# Supplementary note: sequential substitutions in a nanobody against a YwbE family protein

The target is a YwbE family protein, possibly one domain of it.

Target sequence: MSLEARAGTEPKRSGTEAEAIGSRRSMDGKNRKDIKPGMKVEIILKRDQKTGKLTEGVVKEILTNSSFHPHGIKVRLADGQVGRVARIVG

Starting nanobody sequence: QVQLQESGGGLVQAGGSLRLSCAASGSTFGELIMGWYRQAPGKQRELVAHSLDDGNLYYADSVKGRFTISRDNAKNTVYLQMNSLKPEDTAVYYCNAEEDGEDGRDELYWGQGTQVTVSS

Predicted structure:
Amino acid sequence: MSLEARAGTEPKRSGTEAEAIGSRRSMDGKNRKDIKPGMKVEIILKRDQKTGKLTEGVVKEILTNSSFHPHGIKVRLADGQVGRVARIVG
Amino acid sequence: QVQLQESGGGLVQAGGSLRLSCAASGSTFGELIMGWYRQAPGKQRELVAHSLDDGNLYYADSVKGRFTISRDNAKNTVYLQMNSLKPEDTAVYYCNAEEDGEDGRDELYWGQGTQVTVSS
């Protein structure tokens, strides 16, 4: 279980705009170094690329060798599904 | 399995233009993600542009508005039109192709590279 800040206590808009942009870069799943087996992620399956539908799961295996991919790092989830990370669930 | 051959590099003055080409063989071209990377001396290789398999294009911020990637599926060729060139664009440019491997892994293929030198 990840440590959570009690998120409901602070507005997200002011100080978090710059923070959210920085966090989005590190949490957008495009950099291989930010993804490890065991992490909870949302991926886009190949069949969902047109809709952008997200599928949640736990990373089992990293399938992209490059350090960066503009569509997101490809992973295999613990349940066997394969897709590119759109968001790391913190 | 995929063979890539770049051409079109050379020496050009700042503000000038070059068009790089990359001919691909050995696979179904339309299913490939085609891209251009570059590497300047002492720097890591960086992505410049991708022509993605869904038809979307990606550009690094440093080249947006100046570089255009395009593809001609009939000729199995991807192009990089480089306009308003700057000395900072000096690098070896590599063509890249990506396809899904049988195990789901991203399979990458690289050309030999073509030198682009932009003089001030």
């Amino acid at each position: 279980m990840s440590l959570e800040a009690r998120a409901g206590t602070e507005p997200k808009r002011s100080g978090t705009e710059a923070e959210a942009i920085g966090s989005r870069r590190s949490m957008d799943g495009k950099n291989r170094k930010d993804i490890k087996p065991g992490m909870k992620v949302e991926i886009i399956l190949k069949r969902d690329q047109k809709t952008g539908k997200l599928t949640e799961g736990v990373v089992k295996e990293i399938l992209t060798n490059s350090s960066f991919h503009p569509h997101g790092i490809k992973v295999r989830l613990a349940d066997g599904q394969v897709g590119r990370v759109a968001r790391i669930v913190g | 399995q995929v063979q890539l051959q770049e051409s079109g590099g050379g020496l050009v003055q700042a503000g000038g233009s070059l068009r790089l080409s990359c001919a691909a063989s050995g696979s179904t071209f339309g299913e490939l993600i085609m891209g251009w990377y570059r590497q300047a001396p002492g720097k890591q290789r960086e992505l410049v542009a991708h022509s993605l398999d869904d038809g979307n294009l990606y550009y690094a911020d440093s080249v947006k508005g100046r570089f255009t990637i395009s593809r001609d599926n009939a000729k199995n060729t991807v192009y990089l039109q480089m306009n308003s060139l700057k000395p900072e664009d000096t690098a070896v440019y590599y063509c890249n192709a990506e396809e899904d491997g049988e195990d789901g892994r991203d399979e990458l293929y690289w050309g030999q590279g073509t030198q682009v030198t932009v003089s001030s």

Residues are numbered sequentially along each chain. All structures and binding effects described here are computed predictions; none has been measured.

## 1. Asp54 to Ser, Glu98 to Ile, Asp106 to Leu

This mutant changes Asp54 in CDR2 to Ser and, in CDR3, Glu98 to Ile and Asp106 to Leu. It is predicted to bind much worse than the starting design, which remains the parent. There, Glu98 hydrogen-bonds to target His69 and forms a salt bridge with target Arg84. Asp106 pairs with target Lys74 and Arg84, and also hydrogen-bonds to Leu63 and Thr64. Asp54 only grazes the target. The mutant has no reliable predicted binding mode. Replacing two acids that face basic residues with greasy side chains probably contributes.

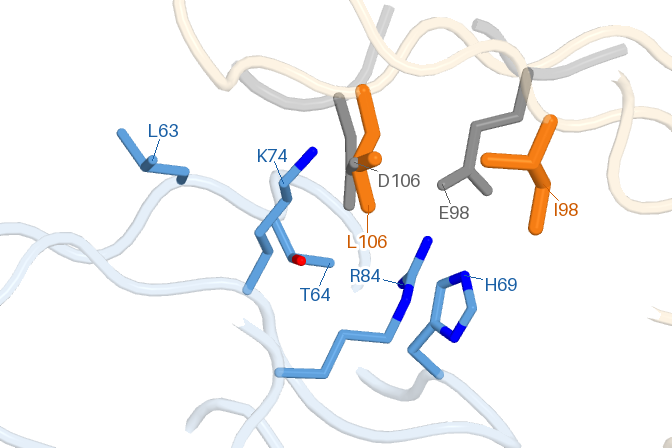
Glu98 to Ile and Asp106 to Leu, old side chains gray and new ones orange, with target Leu63, Thr64, His69, Lys74 and Arg84 in blue. Dashes in these pictures mark polar contacts in a single prediction; the text follows the consensus of the predictions, so the two can differ.

## 2. Leu52 to Ile, Tyr58 to Gln

Two CDR2 substitutions, Leu52 to Ile and Tyr58 to Gln, make up this mutant, which comes out behind in the prediction. The parent is kept. In it, Leu52 rests against target His71, while Tyr58 covers target Phe68 and Pro70. No dependable pose is found for the mutant, so its contacts cannot be compared. Gln lacks the aromatic ring that Tyr offers to Phe68 and Pro70, a likely handicap.

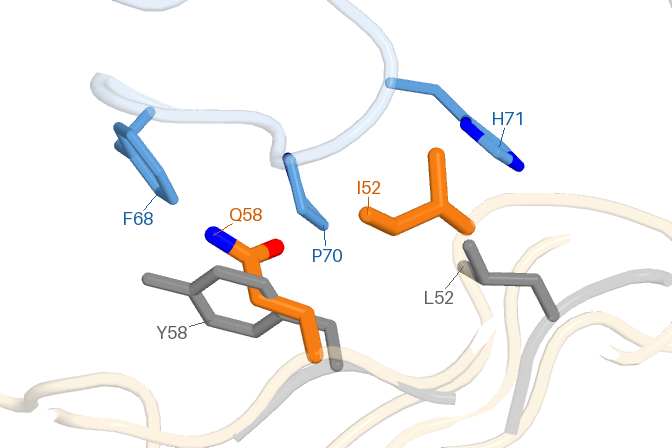
Leu52 to Ile and Tyr58 to Gln, laid onto the earlier design's pose, near target Phe68, Pro70 and His71.

## 3. Gly104 to Tyr, Leu108 to Thr

Here CDR3 carries Gly104 to Tyr and Leu108 to Thr. Predicted affinity falls sharply, and the parent stays in place. Its Gly104 makes a backbone hydrogen bond to target Lys74; Leu108 has only marginal contact with target Ser66. The model gives the mutant no trustworthy placement. Tyr puts a large side chain where Gly has none, and the interface may not have room for it.

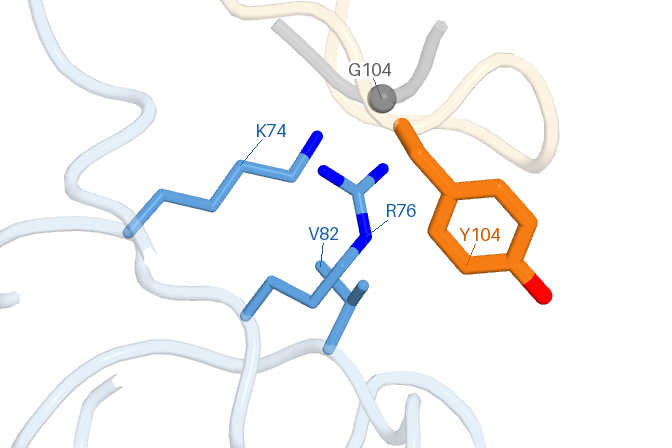
Gly104 to Tyr near target Lys74, Arg76 and Val82.

## 4. Asp54 to Tyr, Asp106 to Tyr

This mutant places Tyr at Asp54 in CDR2 and at Asp106 in CDR3. Its predicted binding is essentially unchanged, and the parent is retained. Tyr54 now lies against target Lys50. Tyr106 keeps only packing against target Thr64, giving up the salt bridges to Lys74 and Arg84 and the hydrogen bonds. The pose shifts: Gly104 loses its backbone bond to Lys74, His50 gains a hydrogen bond and packing with target His71, and Leu52 reaches Gln49. The new contacts may offset the lost charge pairs.

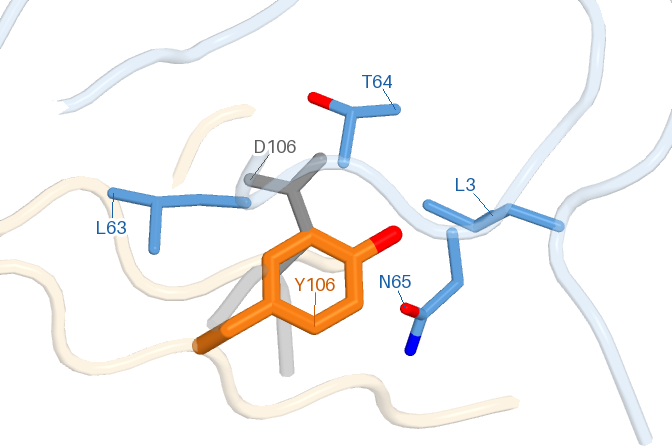
Asp106 to Tyr, with the old binder laid onto the new pose, near target Leu3, Leu63, Thr64 and Asn65.

## 5. Asp53 to Asn, Glu102 to Ser

With Asp53 in CDR2 changed to Asn and Glu102 in CDR3 changed to Ser, the mutant is computed to be neither favorable nor unfavorable. The parent is unchanged. Residue 53 only grazes target Lys46 and Gln49 before and after, and residue 102 has no steady target contact in either design. Elsewhere, His50 gains a hydrogen bond and packing with His71, while Asp106 loses its packing on Thr64. Substitutions at such lightly engaged positions would be expected to matter little.

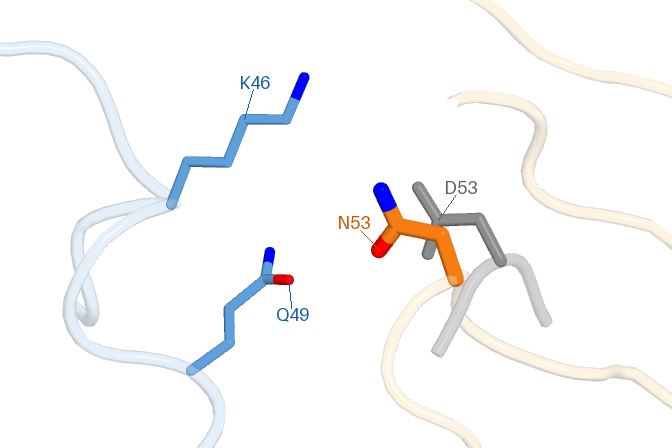
Asp53 to Asn near target Lys46 and Gln49.

## 6. Asp103 to Asn, Gly104 to Pro

Two neighboring CDR3 residues change: Asp103 to Asn and Gly104 to Pro. The mutant is predicted to destabilize the complex, so the parent stands. Both parent residues use their backbones, Asp103 bonding to target Arg76 and Gly104 to target Lys74. No clear binding mode emerges for the mutant. Pro stiffens the backbone, which may disturb a loop that relies on these bonds.

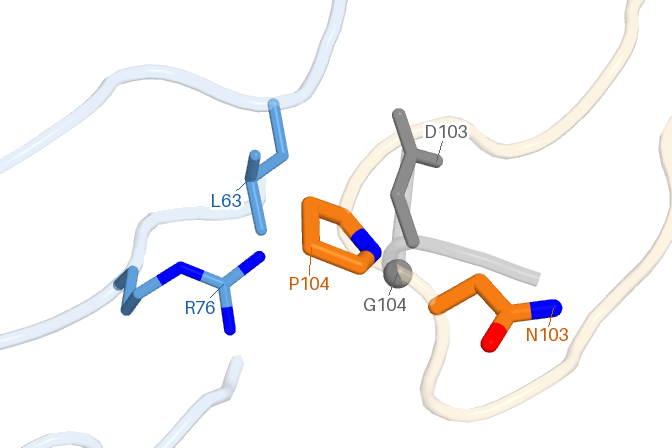
Asp103 to Asn and Gly104 to Pro, laid onto the earlier design's pose, near target Leu63 and Arg76.

## 7. Ile33 to Leu, Tyr58 to Trp, Gly104 to Asp

One substitution falls in each CDR: Ile33 to Leu, Tyr58 to Trp and Gly104 to Asp. The mutant is predicted to bind worse and is not carried forward. In the parent, Ile33 only brushes target His69, Tyr58 packs against Phe68 and Pro70, and Gly104 bonds through its backbone to Lys74. The mutant's pose is too uncertain to read. Trp58 is still aromatic, so loss of aromaticity cannot be the cause; its greater bulk might be.

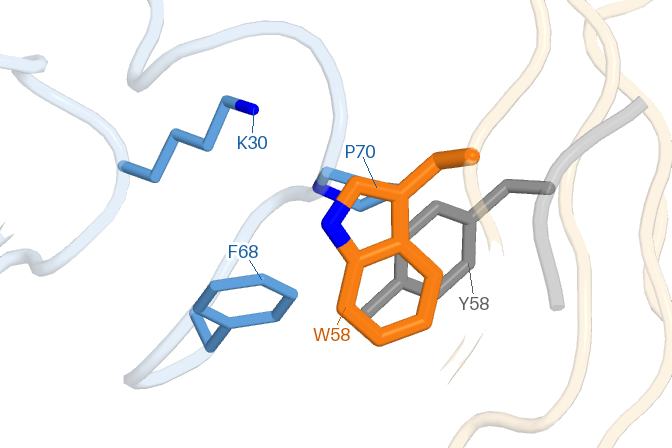
Tyr58 to Trp near target Lys30, Phe68 and Pro70.

## 8. Leu52 to Phe, Asp103 to Glu

The substitutions are Leu52 to Phe in CDR2 and Asp103 to Glu in CDR3. This mutant comes out behind in the prediction, leaving the parent as it was. Leu52 packs on His71 there, and Asp103 makes its backbone bond to Arg76. Again the model cannot place the mutant with confidence. Both new side chains are larger, which may strain the fit, but the two effects cannot be separated.

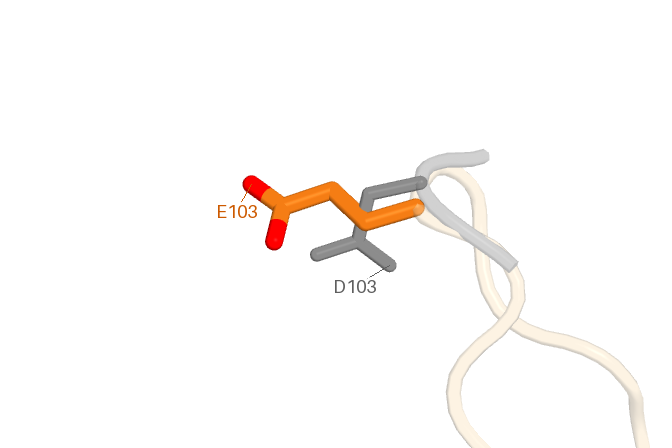
Asp103 to Glu, with no target residue close enough to be drawn.

## 9. His50 to Ser, Asp100 to Glu, Leu108 to Pro

His50 in CDR2 becomes Ser, while in CDR3 Asp100 becomes Glu and Leu108 becomes Pro. Predicted affinity rises by a large margin, and this mutant becomes the parent. Ser50 keeps the packing on Pro70 and adds packing and a hydrogen bond with His71. Glu100 retains its salt bridge with Lys74 but not the one with Lys46; Pro108 has no steady contact. The pose shifts, Asp54 gains packing on Lys50, and Glu98 loses its salt bridge with Arg84, as Asp106 does its packing on Thr64. Small, polar Ser may suit the surface beside His71, though the three substitutions are not separated.

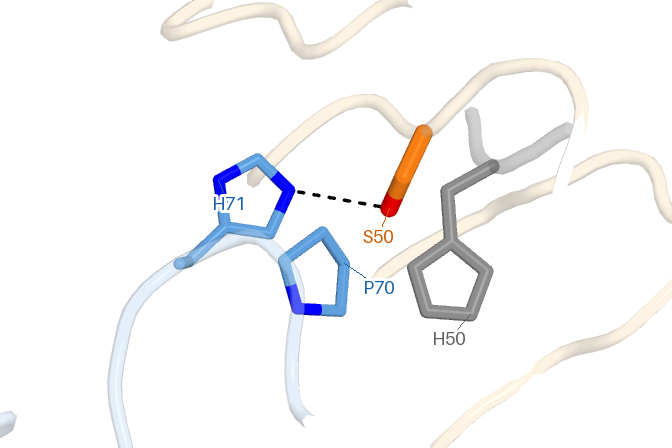
His50 to Ser near target Pro70 and His71.

## 10. Tyr59 to Asn, Gly101 to Leu

This mutant combines Tyr59 to Asn in CDR2 with Gly101 to Leu in CDR3. It comes out ahead in the prediction and replaces the parent. Neither position has a steady target contact before or after. Nearby, Arg105 gains a hydrogen bond to the backbone of target Leu63, while Asp54 loses its packing on Lys50. These small changes do not clearly explain the gain.

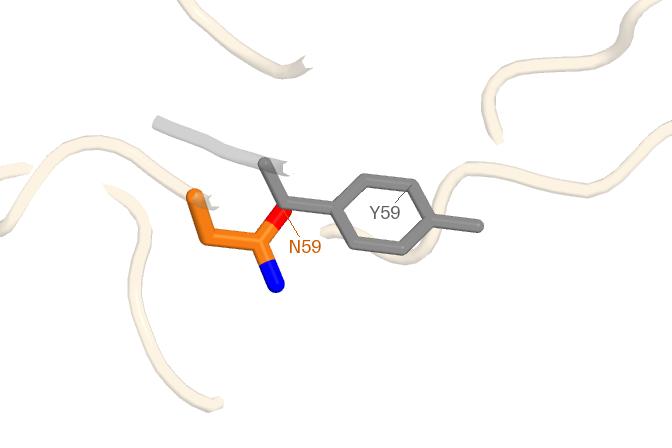
Tyr59 to Asn, with no target residue close enough to be drawn.

## 11. Ile33 to Leu, Leu52 to Phe, Arg105 to Leu

Ile33 in CDR1 changes to Leu, Leu52 in CDR2 to Phe and Arg105 in CDR3 to Leu. The mutant is computed to be strongly unfavorable, and the parent is kept. Leu33 now packs on His71, and Phe52 adds Arg84 to its contacts with Gln49 and His71. Leu105 still packs on Leu63 but loses the salt bridge with target Glu61 and the hydrogen bond to Leu63. Ser50 loses its packing on Pro70 and His71, although new salt bridges appear at Glu31 and Glu98. Losing the positive charge near Glu61 is a plausible part of the cost.

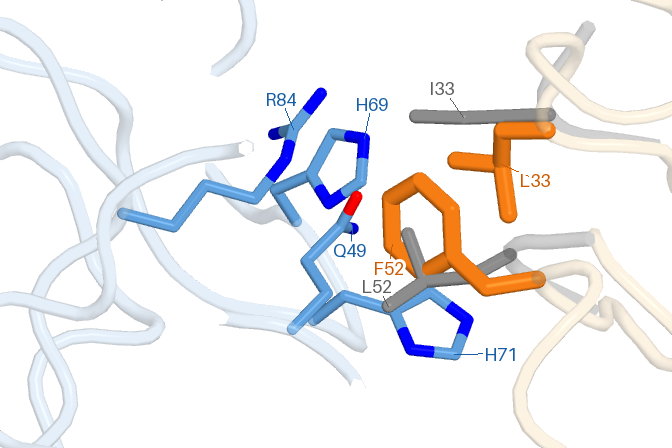
Ile33 to Leu and Leu52 to Phe near target Gln49, His69, His71 and Arg84.

## 12. Leu52 to Val, Asp103 to Ala

Leu52 in CDR2 becomes Val and Asp103 in CDR3 becomes Ala. The complex is predicted to be greatly destabilized; the parent remains. Val52 still packs on His71 but no longer on Gln49, as might be expected of a smaller side chain. Ala103 preserves the backbone bond to Arg76. Glu100 exchanges its salt bridge with Lys74 for one with Arg84 and gains hydrogen bonds to Lys46 and Gln49, while Arg105 loses Glu61.

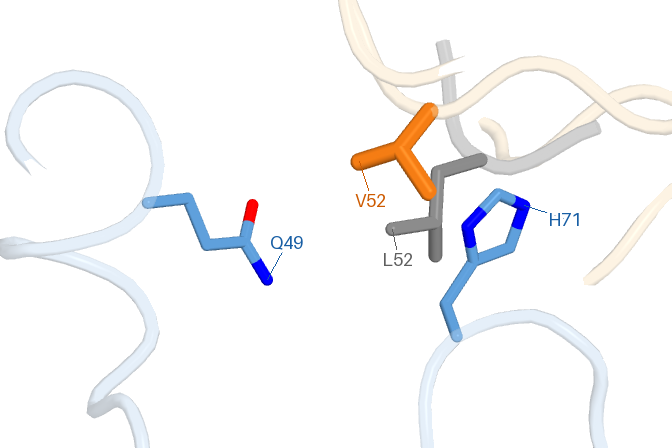
Leu52 to Val near target Gln49 and His71.

## 13. Gly55 to Asp, Glu99 to Arg

The substitutions are Gly55 to Asp in CDR2 and Glu99 to Arg in CDR3. This mutant is predicted to bind better and becomes the parent. Asp55 forms a salt bridge with target Lys50, where Gly55 had no steady contact; Arg99, like Glu99, has none. With a shift in pose, Leu52 gains a backbone hydrogen bond to His71, and Asp53 now hydrogen-bonds to Gln49 and packs on Lys50. An acid opposite Lys50 is a reasonable explanation, but Arg99 is not ruled out as a contributor.

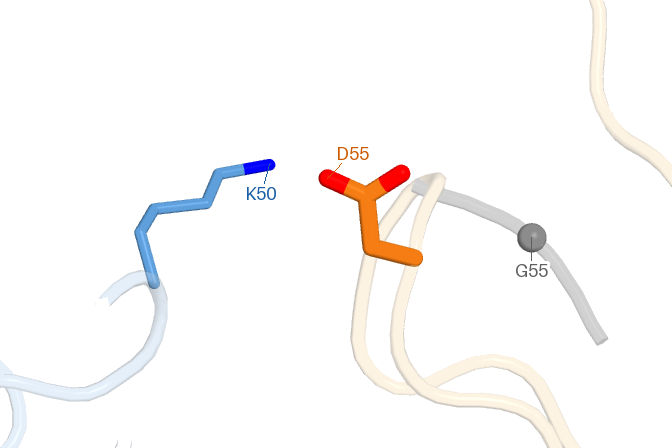
Gly55 to Asp, with the old binder laid onto the new pose, near target Lys50.

## 14. Asp53 to Ala, Gly104 to Ser

Asp53 in CDR2 is replaced by Ala and Gly104 in CDR3 by Ser. Predicted affinity falls, and the parent is retained. Ala53 loses the contacts with Gln49 and Lys50, whereas Ser104 keeps the backbone bond to Lys74. As the pose shifts, Asp55 loses its salt bridge with Lys50 and Glu100 loses Lys46, despite new contacts from Glu100 and Leu101. Ala cannot replace the polar, charged group of Asp53, which probably matters here.

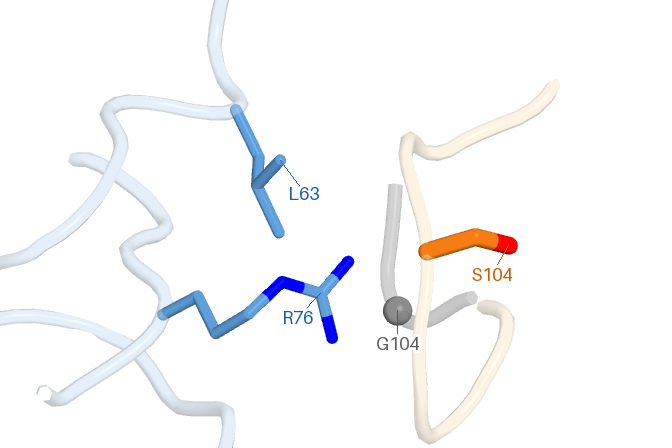
Gly104 to Ser, with the old binder laid onto the new pose, near target Leu63 and Arg76.

## 15. Asp54 to Asn, Arg105 to Lys

This mutant has Asp54 to Asn in CDR2 and Arg105 to Lys in CDR3. It is predicted to bind about as well as the parent, which is not replaced. Asn54 loses a marginal contact with Lys50. Lys105 packs on Leu63 without Arg105's salt bridge to Glu61 or hydrogen bond to Leu63, and the shifted pose costs Asp53 its packing on Lys50. Lys still carries a positive charge, which may limit the damage.

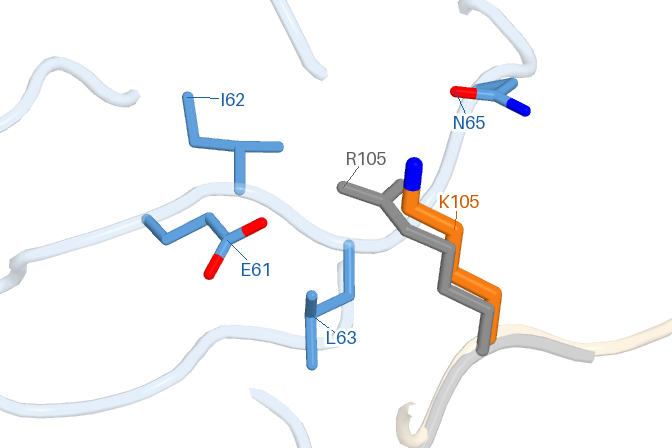
Arg105 to Lys near target Glu61, Ile62, Leu63 and Asn65.

## 16. Glu100 to Asp, Arg105 to Tyr

Both substitutions are in CDR3: Glu100 to Asp and Arg105 to Tyr. The mutant comes out behind in the prediction, and the parent is unchanged. Asp100 keeps Lys74, swaps its Lys46 salt bridge for a backbone bond, and adds Gln49 and Arg84. Tyr105 hydrogen-bonds to Glu61 and packs on Leu63, but has no positive charge to offer Glu61. The pose shifts, and Asp53 loses both Gln49 and Lys50. New contacts elsewhere in CDR3 do not compensate, so contact number alone is a poor guide.

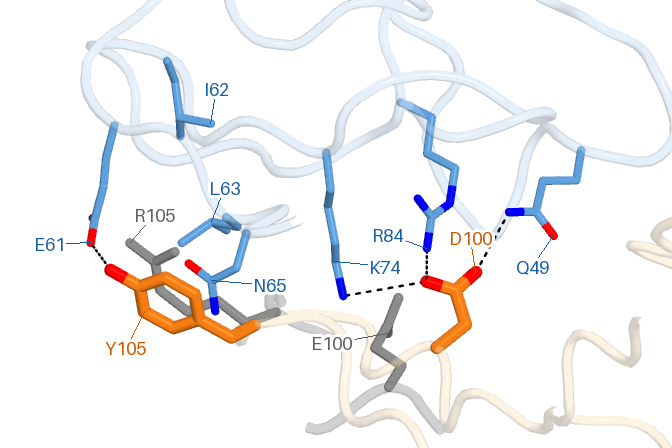
Glu100 to Asp and Arg105 to Tyr, with the old binder laid onto the new pose, near target Gln49, Glu61, Ile62, Leu63, Asn65, Lys74 and Arg84.

## The overall best design

The best predicted design is the mutant from section 13, which carries the substitutions of sections 9, 10 and 13. It is predicted to bind far better than the starting nanobody.

Final nanobody sequence: QVQLQESGGGLVQAGGSLRLSCAASGSTFGELIMGWYRQAPGKQRELVASSLDDDNLYNADSVKGRFTISRDNAKNTVYLQMNSLKPEDTAVYYCNAERELEDGRDEPYWGQGTQVTVSS

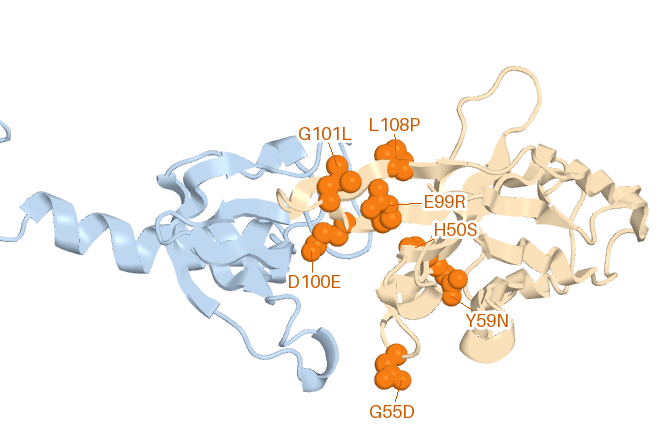
The whole final complex, target pale blue and binder pale orange, with side chains that differ from the start as orange spheres.

## What this target wants from a binder

The predictions favor a CDR2 that combines greasy, aromatic and small polar residues. Tyr58 covers Phe68 and Pro70, and both Gln and Trp appear only in weaker mutants. Leu52 is best left alone: Ile, Phe and Val all accompany losses. Ser50 suits Pro70 and His71, while acids at 53 and 55 suit the area around Gln49 and Lys50.

In CDR3, the predictions favor Glu100 facing Lys46 and Lys74, and a positive charge at 105 near Glu61, where Lys holds level but Leu and Tyr accompany losses. Gly104 should stay: Tyr, Pro, Asp and Ser all appear in weaker mutants. Asp103 contacts Arg76 through its backbone, so the need for its side chain is unclear, though every replacement coincides with a loss. Asp106 faces Lys74 and Arg84, yet Tyr there is tolerated alongside another change, while Leu appears in a much weaker mutant.

What to avoid is bulk at 104, lost aromaticity at 58 and lost positive charge at 105. Because every mutant combines substitutions, these remain preferences, not isolated effects.